# Reshaping a minibinder for a sorting nexin domain

A lone glycine, with no side chain to cover its backbone, sat among the larger residues of our mostly helical site. The target was a sorting nexin/Vps5-like C-terminal domain-containing protein from Polyporaceae, and the binder was a 79-residue minibinder that met it with two helices.

Our target: MVEMLAMLQEMQKRKATKSSARSIAFQKERDALYTTARKKAEASLRDGMASLDKARALVSDLRAKEVTQEATLNQFRVILAEQNACVQTLLGHHTEVIEDLSHLRAAQINEASAMCVTLTAVVL

Our starting binder: DEEERRRLLDELDELIEENQRVYRAQVEALLAYIDALENGDSDREIERRRRRANEYKDRVLEIGRRLVEVVEALEELAR

In silico complex, binder last:
Amino acid sequence: MVEMLAMLQEMQKRKATKSSARSIAFQKERDALYTTARKKAEASLRDGMASLDKARALVSDLRAKEVTQEATLNQFRVILAEQNACVQTLLGHHTEVIEDLSHLRAAQINEASAMCVTLTAVVL
Amino acid sequence: DEEERRRLLDELDELIEENQRVYRAQVEALLAYIDALENGDSDREIERRRRRANEYKDRVLEIGRRLVEVVEALEELAR
């Protein structure tokens, strides 16, 4: 009786320690995802704003009529395609962040719920 | 003709300025969503920020379509 109780208490202690290590590893992975997502979003901001600055400069050229309209409008189309690529890249990051972080959050909640159920069962 | 061209160039300037504001707002909304997830904000707050990020995304896409339309009109006048 006493030996069995001591063994059960030691098993519960080891199980809790292992669950804690998994929680720390999960948090570290989650924090890395946040950091990466922020860096990607900031890069997308920089690139998209640079593209729009180029577009504004071309409007000034069109007003001044210092270059042929056809050539300038062709350059404008190229810059609009560049901006669209930035928007599509940001849309990809947007979708990835929302879906991947939501999935990771759901996994964290399920893991915490499973740990709680396990602890309750051992105590009984 | 020249009046229409000037009107289209004015519209182009306005759309580019709006696009810069809304594109920045989309990125900031996405960053705010990430912050809410990291801080462990309520599910209601996280959903609100997700919805706001999607709204700015839709506005950026709409402005892009309008920009193409204005450029096409300018190209037609240049023919």

Every structure and outcome here was computed, not measured. A script chose the replacements, making each variant from the best design so far, which I'll call the working design.

## 1. D10N + V71A + E75R

The binder's Asp10 and Glu75 formed salt bridges with target Arg63 and Arg77, respectively, while its Val71 touched target Phe76. In sum, the prediction was a neutral change, and the starting design stayed.

Asn10 hydrogen-bonded to the same arginine, Ala71 still reached the phenylalanine, and Arg75 faced a like charge. Neither salt bridge seemed indispensable.

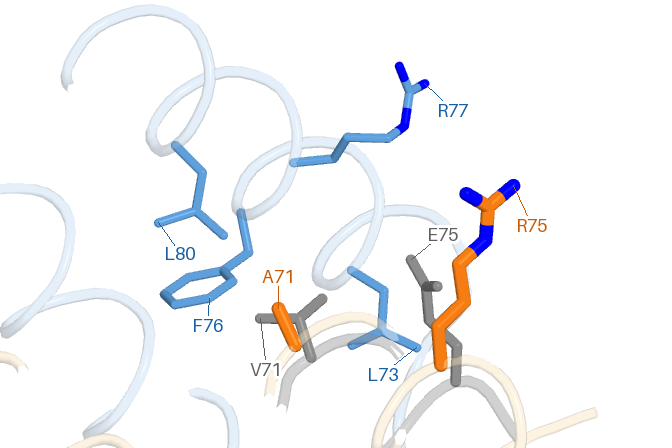
E75R and V71A near target Leu73, Phe76 and Arg77, with old side chains gray, new ones orange and target residues blue. In every panel, a dashed line is a polar contact in that particular model; the description keeps to bonds found in a majority of the models.

## 2. I16T + R50Q

Binder Ile16 lay against target Ala55, Arg56 and Phe76, and binder Arg50 against target Ile98. What followed was enhanced predicted binding, and this became the working design.

Thr16 gave up the phenylalanine, while Gln50 kept the isoleucine. Across the interface, binder Tyr23 gained contact with target Leu52. The helices may have settled better, but neither replacement could take sole credit.

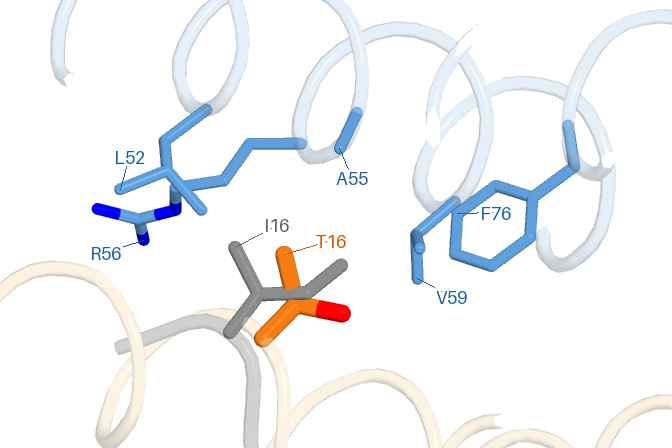
I16T near target Ala55, Arg56 and Phe76.

## 3. Y33E + N54R + L61Q

Binder Tyr33 touched target Val97 and Ile98, binder Asn54 hydrogen-bonded to target His94, and binder Leu61 touched target Leu91. The prediction placed this variant above the working design, so all three replacements were carried forward.

Glu33 now hydrogen-bonded to the histidine, while Arg54 and Gln61 had no lasting partners. A carboxylate suits a histidine and may have helped, although its effect was not isolated.

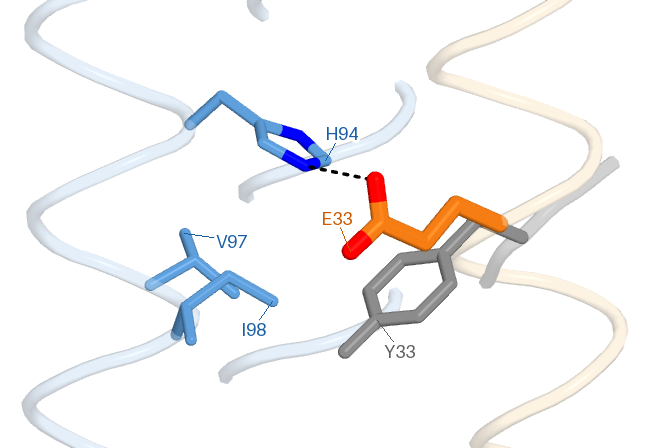
Y33E beside target His94, Val97 and Ile98.

## 4. L9Y + D13E + K57E

Binder Leu9 rested on target Leu62 and Arg63, binder Asp13 on target Val59 and Arg63, and binder Lys57 on target Leu91. The computed verdict was a large setback.

Tyr9 added a hydrogen bond to target Thr68, Glu13 kept the arginine salt bridge, and Glu57 kept its leucine contact. The tyrosine's bulk may have disturbed the nearby target loop, where binder Arg5 lost contacts.

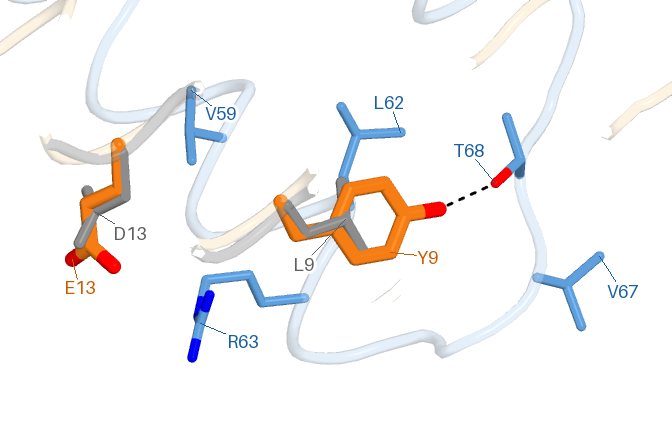
L9Y and D13E near target Val59, Leu62, Arg63 and Thr68.

## 5. L9Y + D13S

Binder Leu9 and Asp13 shared target Arg63, the aspartate through a salt bridge. Replacing them greatly impaired predicted binding.

Tyr9 bonded to the backbone of target Val67, and Ser13 only grazed its neighbors. Either the larger ring or the missing charge could have been responsible.

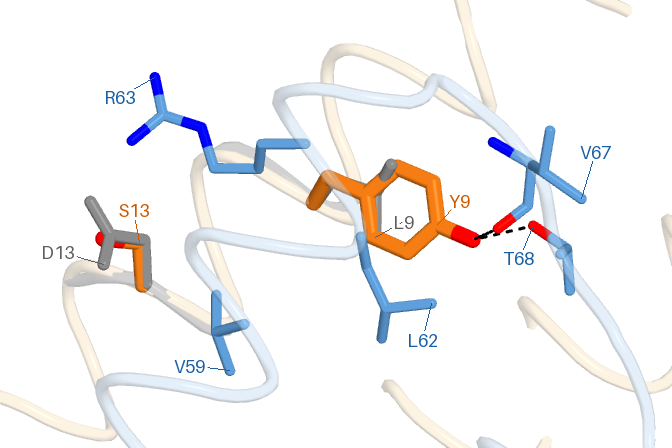
L9Y and D13S near target Val59, Arg63 and Val67.

## 6. R5E + R24Y + V71W

Binder Arg5 hydrogen-bonded to the target's loop backbone at Lys65 and Glu66. Binder Arg24 touched target Leu45, and binder Val71 touched target Phe76 and Arg77. Modelling put this variant far below the working design.

Tyr24 added target Met49 and Trp71 spread across a broad patch, but Glu5 let go of the loop. That loss, or crowding by the rings, may have outweighed the added packing.

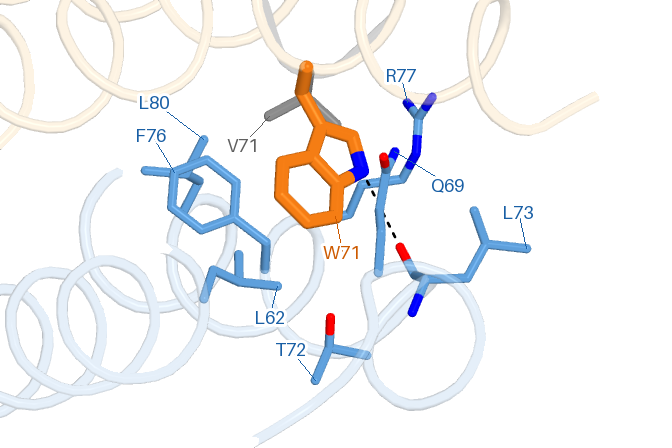
V71W among target Leu62, Gln69, Thr72, Leu73 and Phe76.

## 7. R5D + L9S + Q20V

The binder's Arg5 held the loop, with its Leu9 on target Leu62 and Arg63. Its Gln20 touched target Met49 and Leu52 and hydrogen-bonded to target Asp53 and Arg56. The prediction amounted to a major setback.

Asp5 lost the loop, Ser9 offered only a backbone hydrogen bond, and Val20 packed without polar bonds. Any of these losses could have mattered.

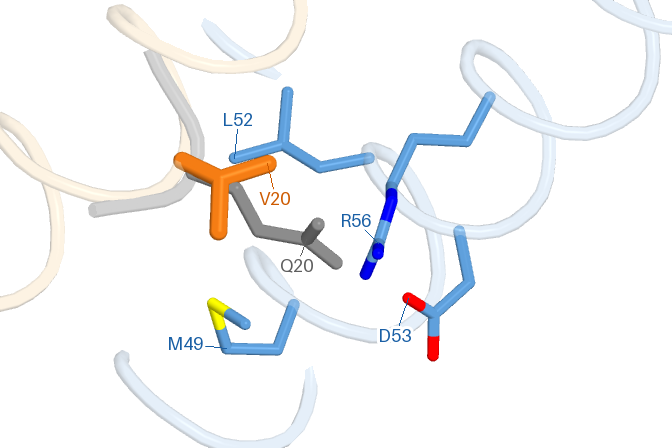
Q20V beside target Met49, Leu52, Asp53 and Arg56.

## 8. Y23I + L30I

Binder Tyr23 lay over that lone glycine, target Gly48, and hydrogen-bonded to the backbone of target Ser44. Binder Leu30 touched target Leu90 and His94. A steep fall in predicted binding followed.

Ile30 kept both partners, but Ile23 touched target Met49, Gln83 and Val87, leaving the glycine and serine. A short, branched side chain probably could not match the ring's reach.

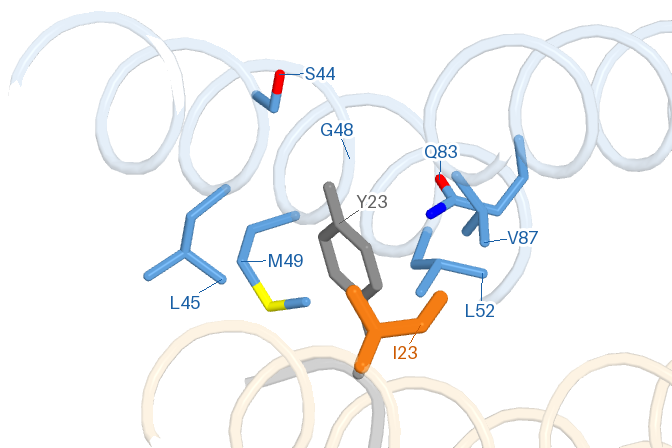
Y23I near target Ser44, Gly48, Met49 and Val87.

## 9. Y23I + I34D

Binder Tyr23 covered the glycine, while binder Ile34 nestled among target Tyr34, Ala37, Arg38 and His94. The calculation ranked this variant far below the working design.

No reliable bound arrangement emerged, so there were no new contacts to interpret. Losing the ring while putting charge into a packed position may have been too disruptive.

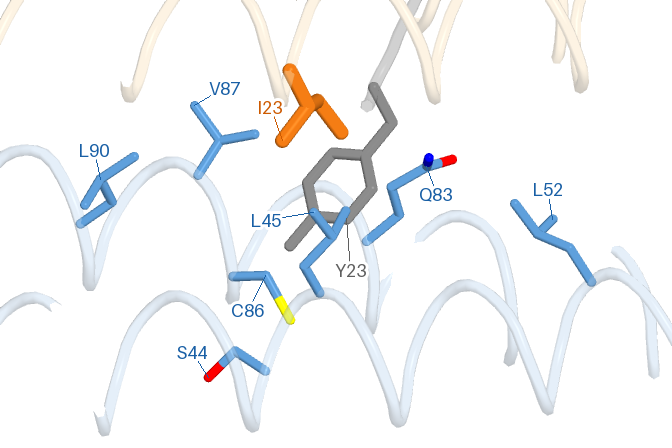
Y23I with target Ser44, Leu45, Leu52 and Val87.

## 10. V27W + D35E

Binder Val27 sat among target Ala41, Leu45 and Leu90, and binder Asp35 paired with target Arg38. The predicted result was a setback.

Both replacements kept those partners and added hydrogen bonds, Trp27 to the backbone of target Ala41 and Glu35 to target Tyr34. These local contacts did not explain the decline, though tryptophan may have been too large.

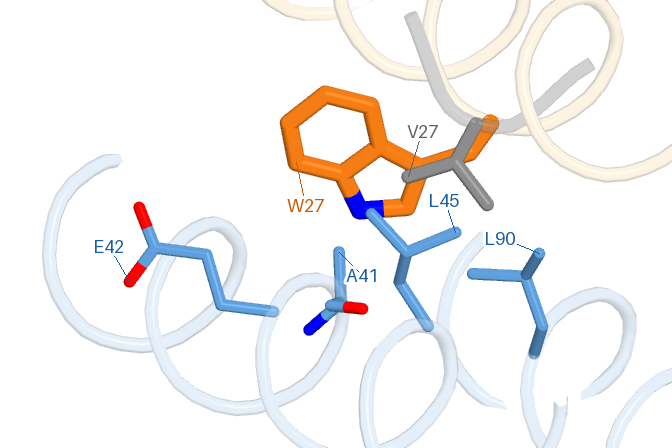
V27W against target Ala41, Glu42, Leu45 and Leu90.

## 11. E2N + R5T + V27E

On the binder, Glu2 brushed target Glu66, Arg5 held the loop, and Val27 occupied its nonpolar patch. With these replacements, modelled binding weakened sharply.

Asn2 had no stable partner, Thr5 only skimmed target Thr68, and Glu27 stayed in the patch. Both releasing the loop and shielding a charge from water were plausible costs.

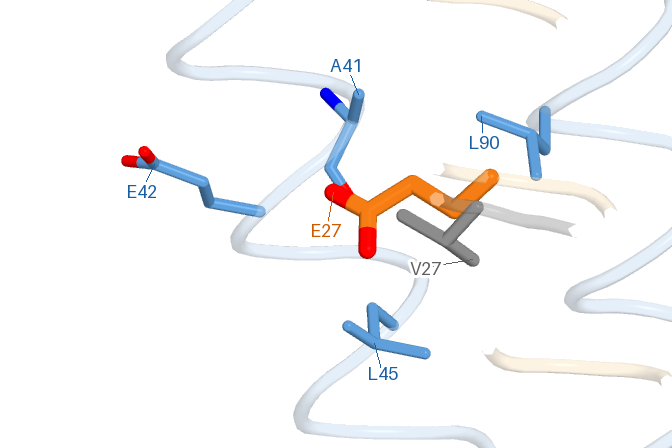
V27E among target Ala41, Glu42, Leu45 and Leu90.

## 12. T16I + E38N

Binder Thr16 touched target Ala55 and Arg56, while binder Glu38 touched target Tyr34 and paired with target Arg38, close to the target's acidic Asp31. The prediction came out level with the working design, which stayed.

Ile16 regained target Phe76, and Asn38 made only glancing contacts. Threonine therefore seemed inessential, and losing both an attraction and a repulsion at binder position 38 may have balanced out.

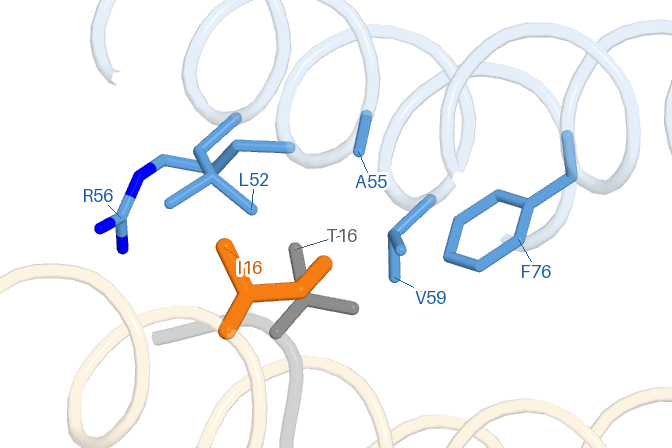
T16I near target Leu52, Ala55, Arg56 and Phe76.

## 13. E2K + Y23I + E72V

Binder Glu2 and Glu72 lightly brushed target Glu66 and Arg77, respectively, and binder Tyr23 covered the glycine. Overall, the model predicted a severe setback.

Lys2 found no steady partner, Val72 remained marginal, and Ile23 reached only target Met49 and Gln83. With the other two positions so loosely engaged, the missing tyrosine was the likeliest cause.

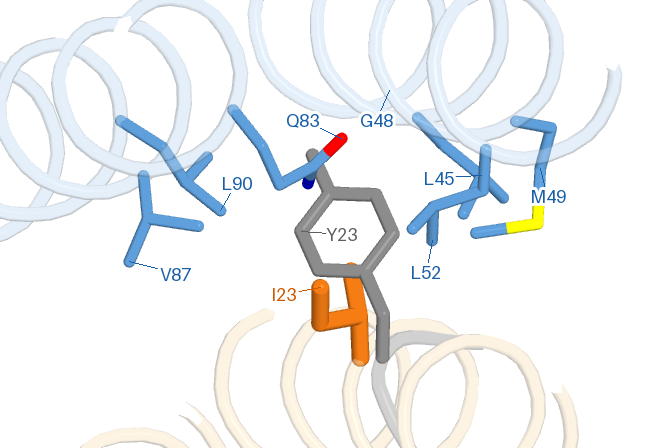
Y23I near target Gly48, Met49 and Gln83.

## 14. L9Y + Q26T

Binder Leu9 touched target Leu62 and Arg63, and binder Gln26 leaned on target Leu90. This pair brought a large impairment in expected binding.

Tyr9 kept both partners, Thr26 scarcely reached the leucine, and binder Arg5 again lost loop contacts. The repeated declines with L9Y suggested a poor fit, although it never appeared alone.

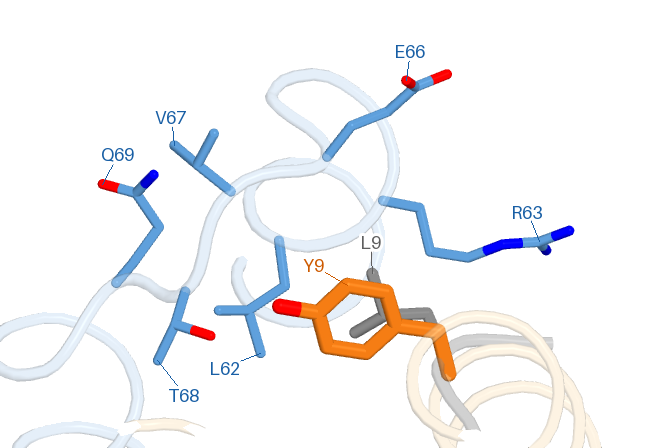
L9Y beside target Leu62, Arg63, Glu66 and Thr68.

## 15. R5E + Q20L

Binder Arg5 bonded to the loop backbone, and binder Gln20 to target Asp53 and Arg56. Modelling placed the variant below the working design.

Glu5 formed a salt bridge with target Lys65 and a hydrogen bond with target Gln69. Leu20 preserved the glutamine's packing but not its hydrogen bonds. The new polar contacts apparently did not make up for the old ones.

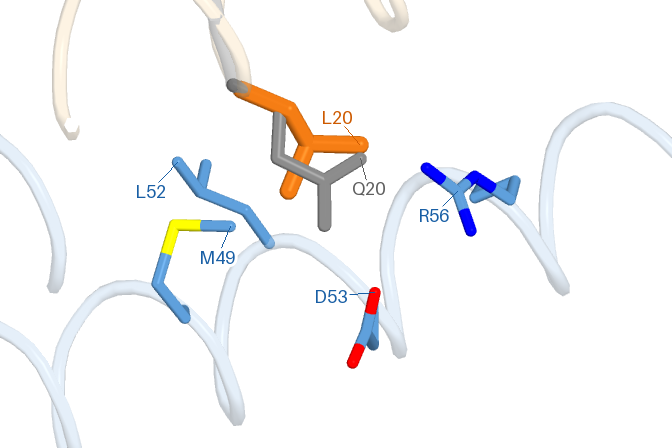
Q20L near target Met49, Leu52, Asp53 and Arg56.

## 16. N19T + R24F

Binder Asn19 touched target Leu52, and binder Arg24 touched target Leu45. The computed outcome was a setback.

Both contacts survived, and Phe24 added target Met49. Some distant contacts shifted, but nothing clearly accounted for the decline.

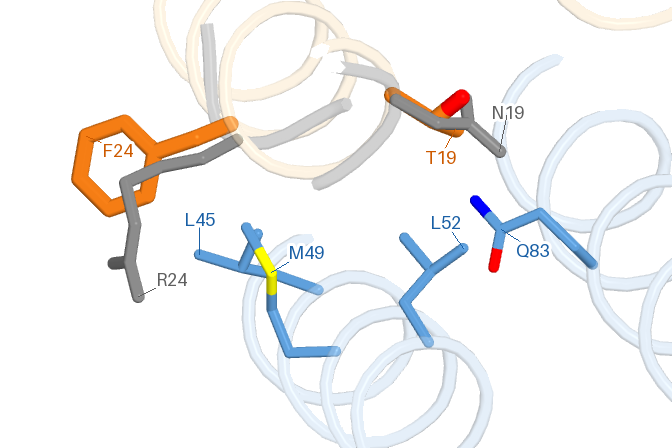
R24F and N19T near target Leu45, Met49 and Leu52.

## 17. D13E + E17D + E72D

Binder Asp13 paired with target Arg63, while binder Glu17 and Glu72 hardly reached target Arg56 and Arg77. These replacements had essentially no net effect on predicted binding and were not kept.

All three new acids formed salt bridges with their respective arginines. Conserving charge seemed sufficient here, which made D13E a less likely culprit in variant 4.

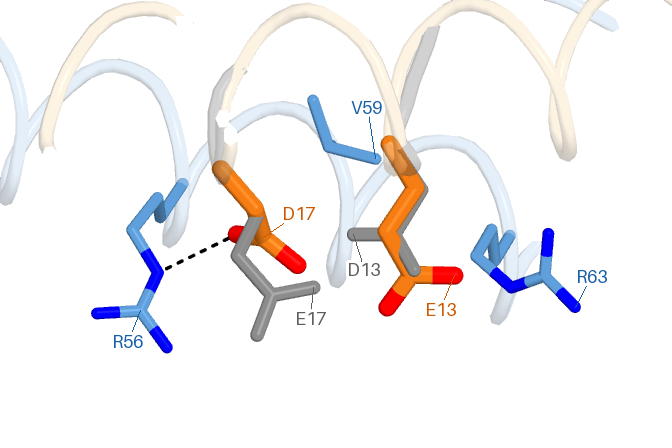
D13E and E17D beside target Arg56, Val59 and Arg63.

## 18. D13W + V27I + L31Y

On the binder, Asp13 paired with target Arg63, Val27 filled its nonpolar patch, and Leu31 touched target Arg38 and Ala41. The prediction fell below the working design.

Trp13 packed without a salt bridge, and Ile27 lost target Ala41. Tyr31 hydrogen-bonded to target Tyr34 and Arg38, while binder Asp35 lost its pairing with that arginine. The added bulk may have cost more than it contributed.

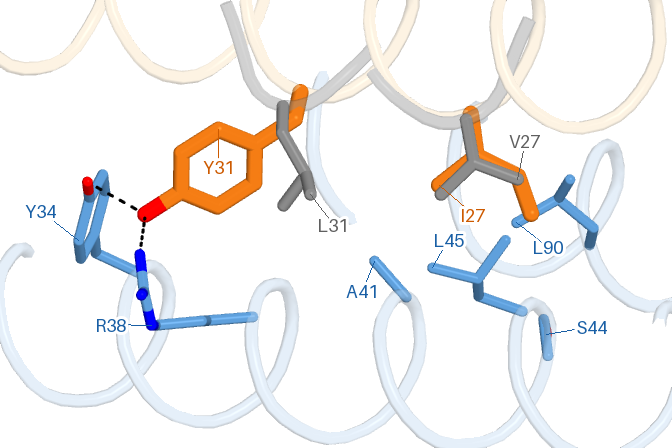
V27I and L31Y near target Tyr34, Arg38, Ala41 and Leu45.

## 19. R5S + D13K + Q26K

The binder's Arg5 held the loop, its Asp13 paired with target Arg63, and its Gln26 touched target Leu90. Taken together, the replacements were a large predicted setback.

Lys26 gained a hydrogen bond to target His94, but Ser5 only grazed target Thr68, and Lys13 kept just target Val59. The loosened loop and the reversed charge beside an arginine probably both contributed.

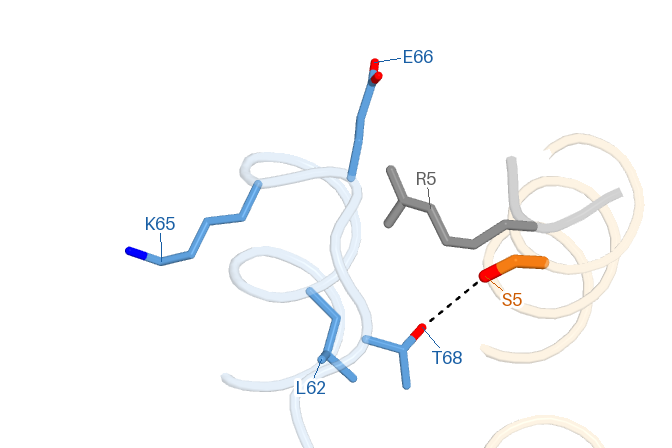
R5S near target Lys65, Glu66 and Thr68.

## What this target wanted

The best design was variant 3, carrying I16T + R50Q together with Y33E + N54R + L61Q. It was predicted to bind far better than the start, with a confidently modelled interface.

Its sequence: DEEERRRLLDELDELTEENQRVYRAQVEALLAEIDALENGDSDREIERRQRRAREYKDRVQEIGRRLVEVVEALEELAR

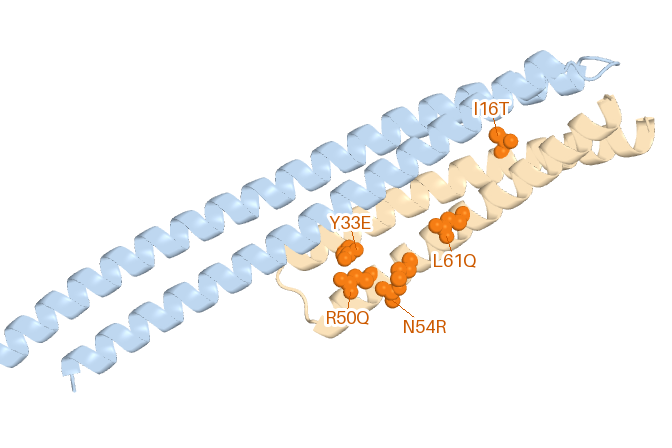
The whole final complex, with the target pale blue, the binder pale orange and side chains that differ from the start as orange spheres.

The binder's first helix carried most of the interface. Because replacements always came in groups, the preferences at single positions remained inferences.

Along that helix, the predictions favored Tyr23 lying over target Gly48 and bonding to the backbone of target Ser44. They favored aliphatic side chains at binder Leu9, Val27 and, less certainly, Ile34. For polar contacts, they favored binder Arg5 at the target loop, an acid at binder position 13 facing target Arg63, and binder Gln20 bonding to target Asp53 and Arg56. Binder Glu33 against target His94 belonged to a favorable combination, while binder positions 10, 16, 38 and 75 appeared more tolerant.

The predictions disfavored variants that put isoleucine at binder position 23, aromatic rings at 9, 13, 24, 27, 31 or 71, or acids at 27 or 34. Extra contacts repeatedly failed to improve predicted binding, and matching each side chain's size and polarity to its patch seemed to matter more.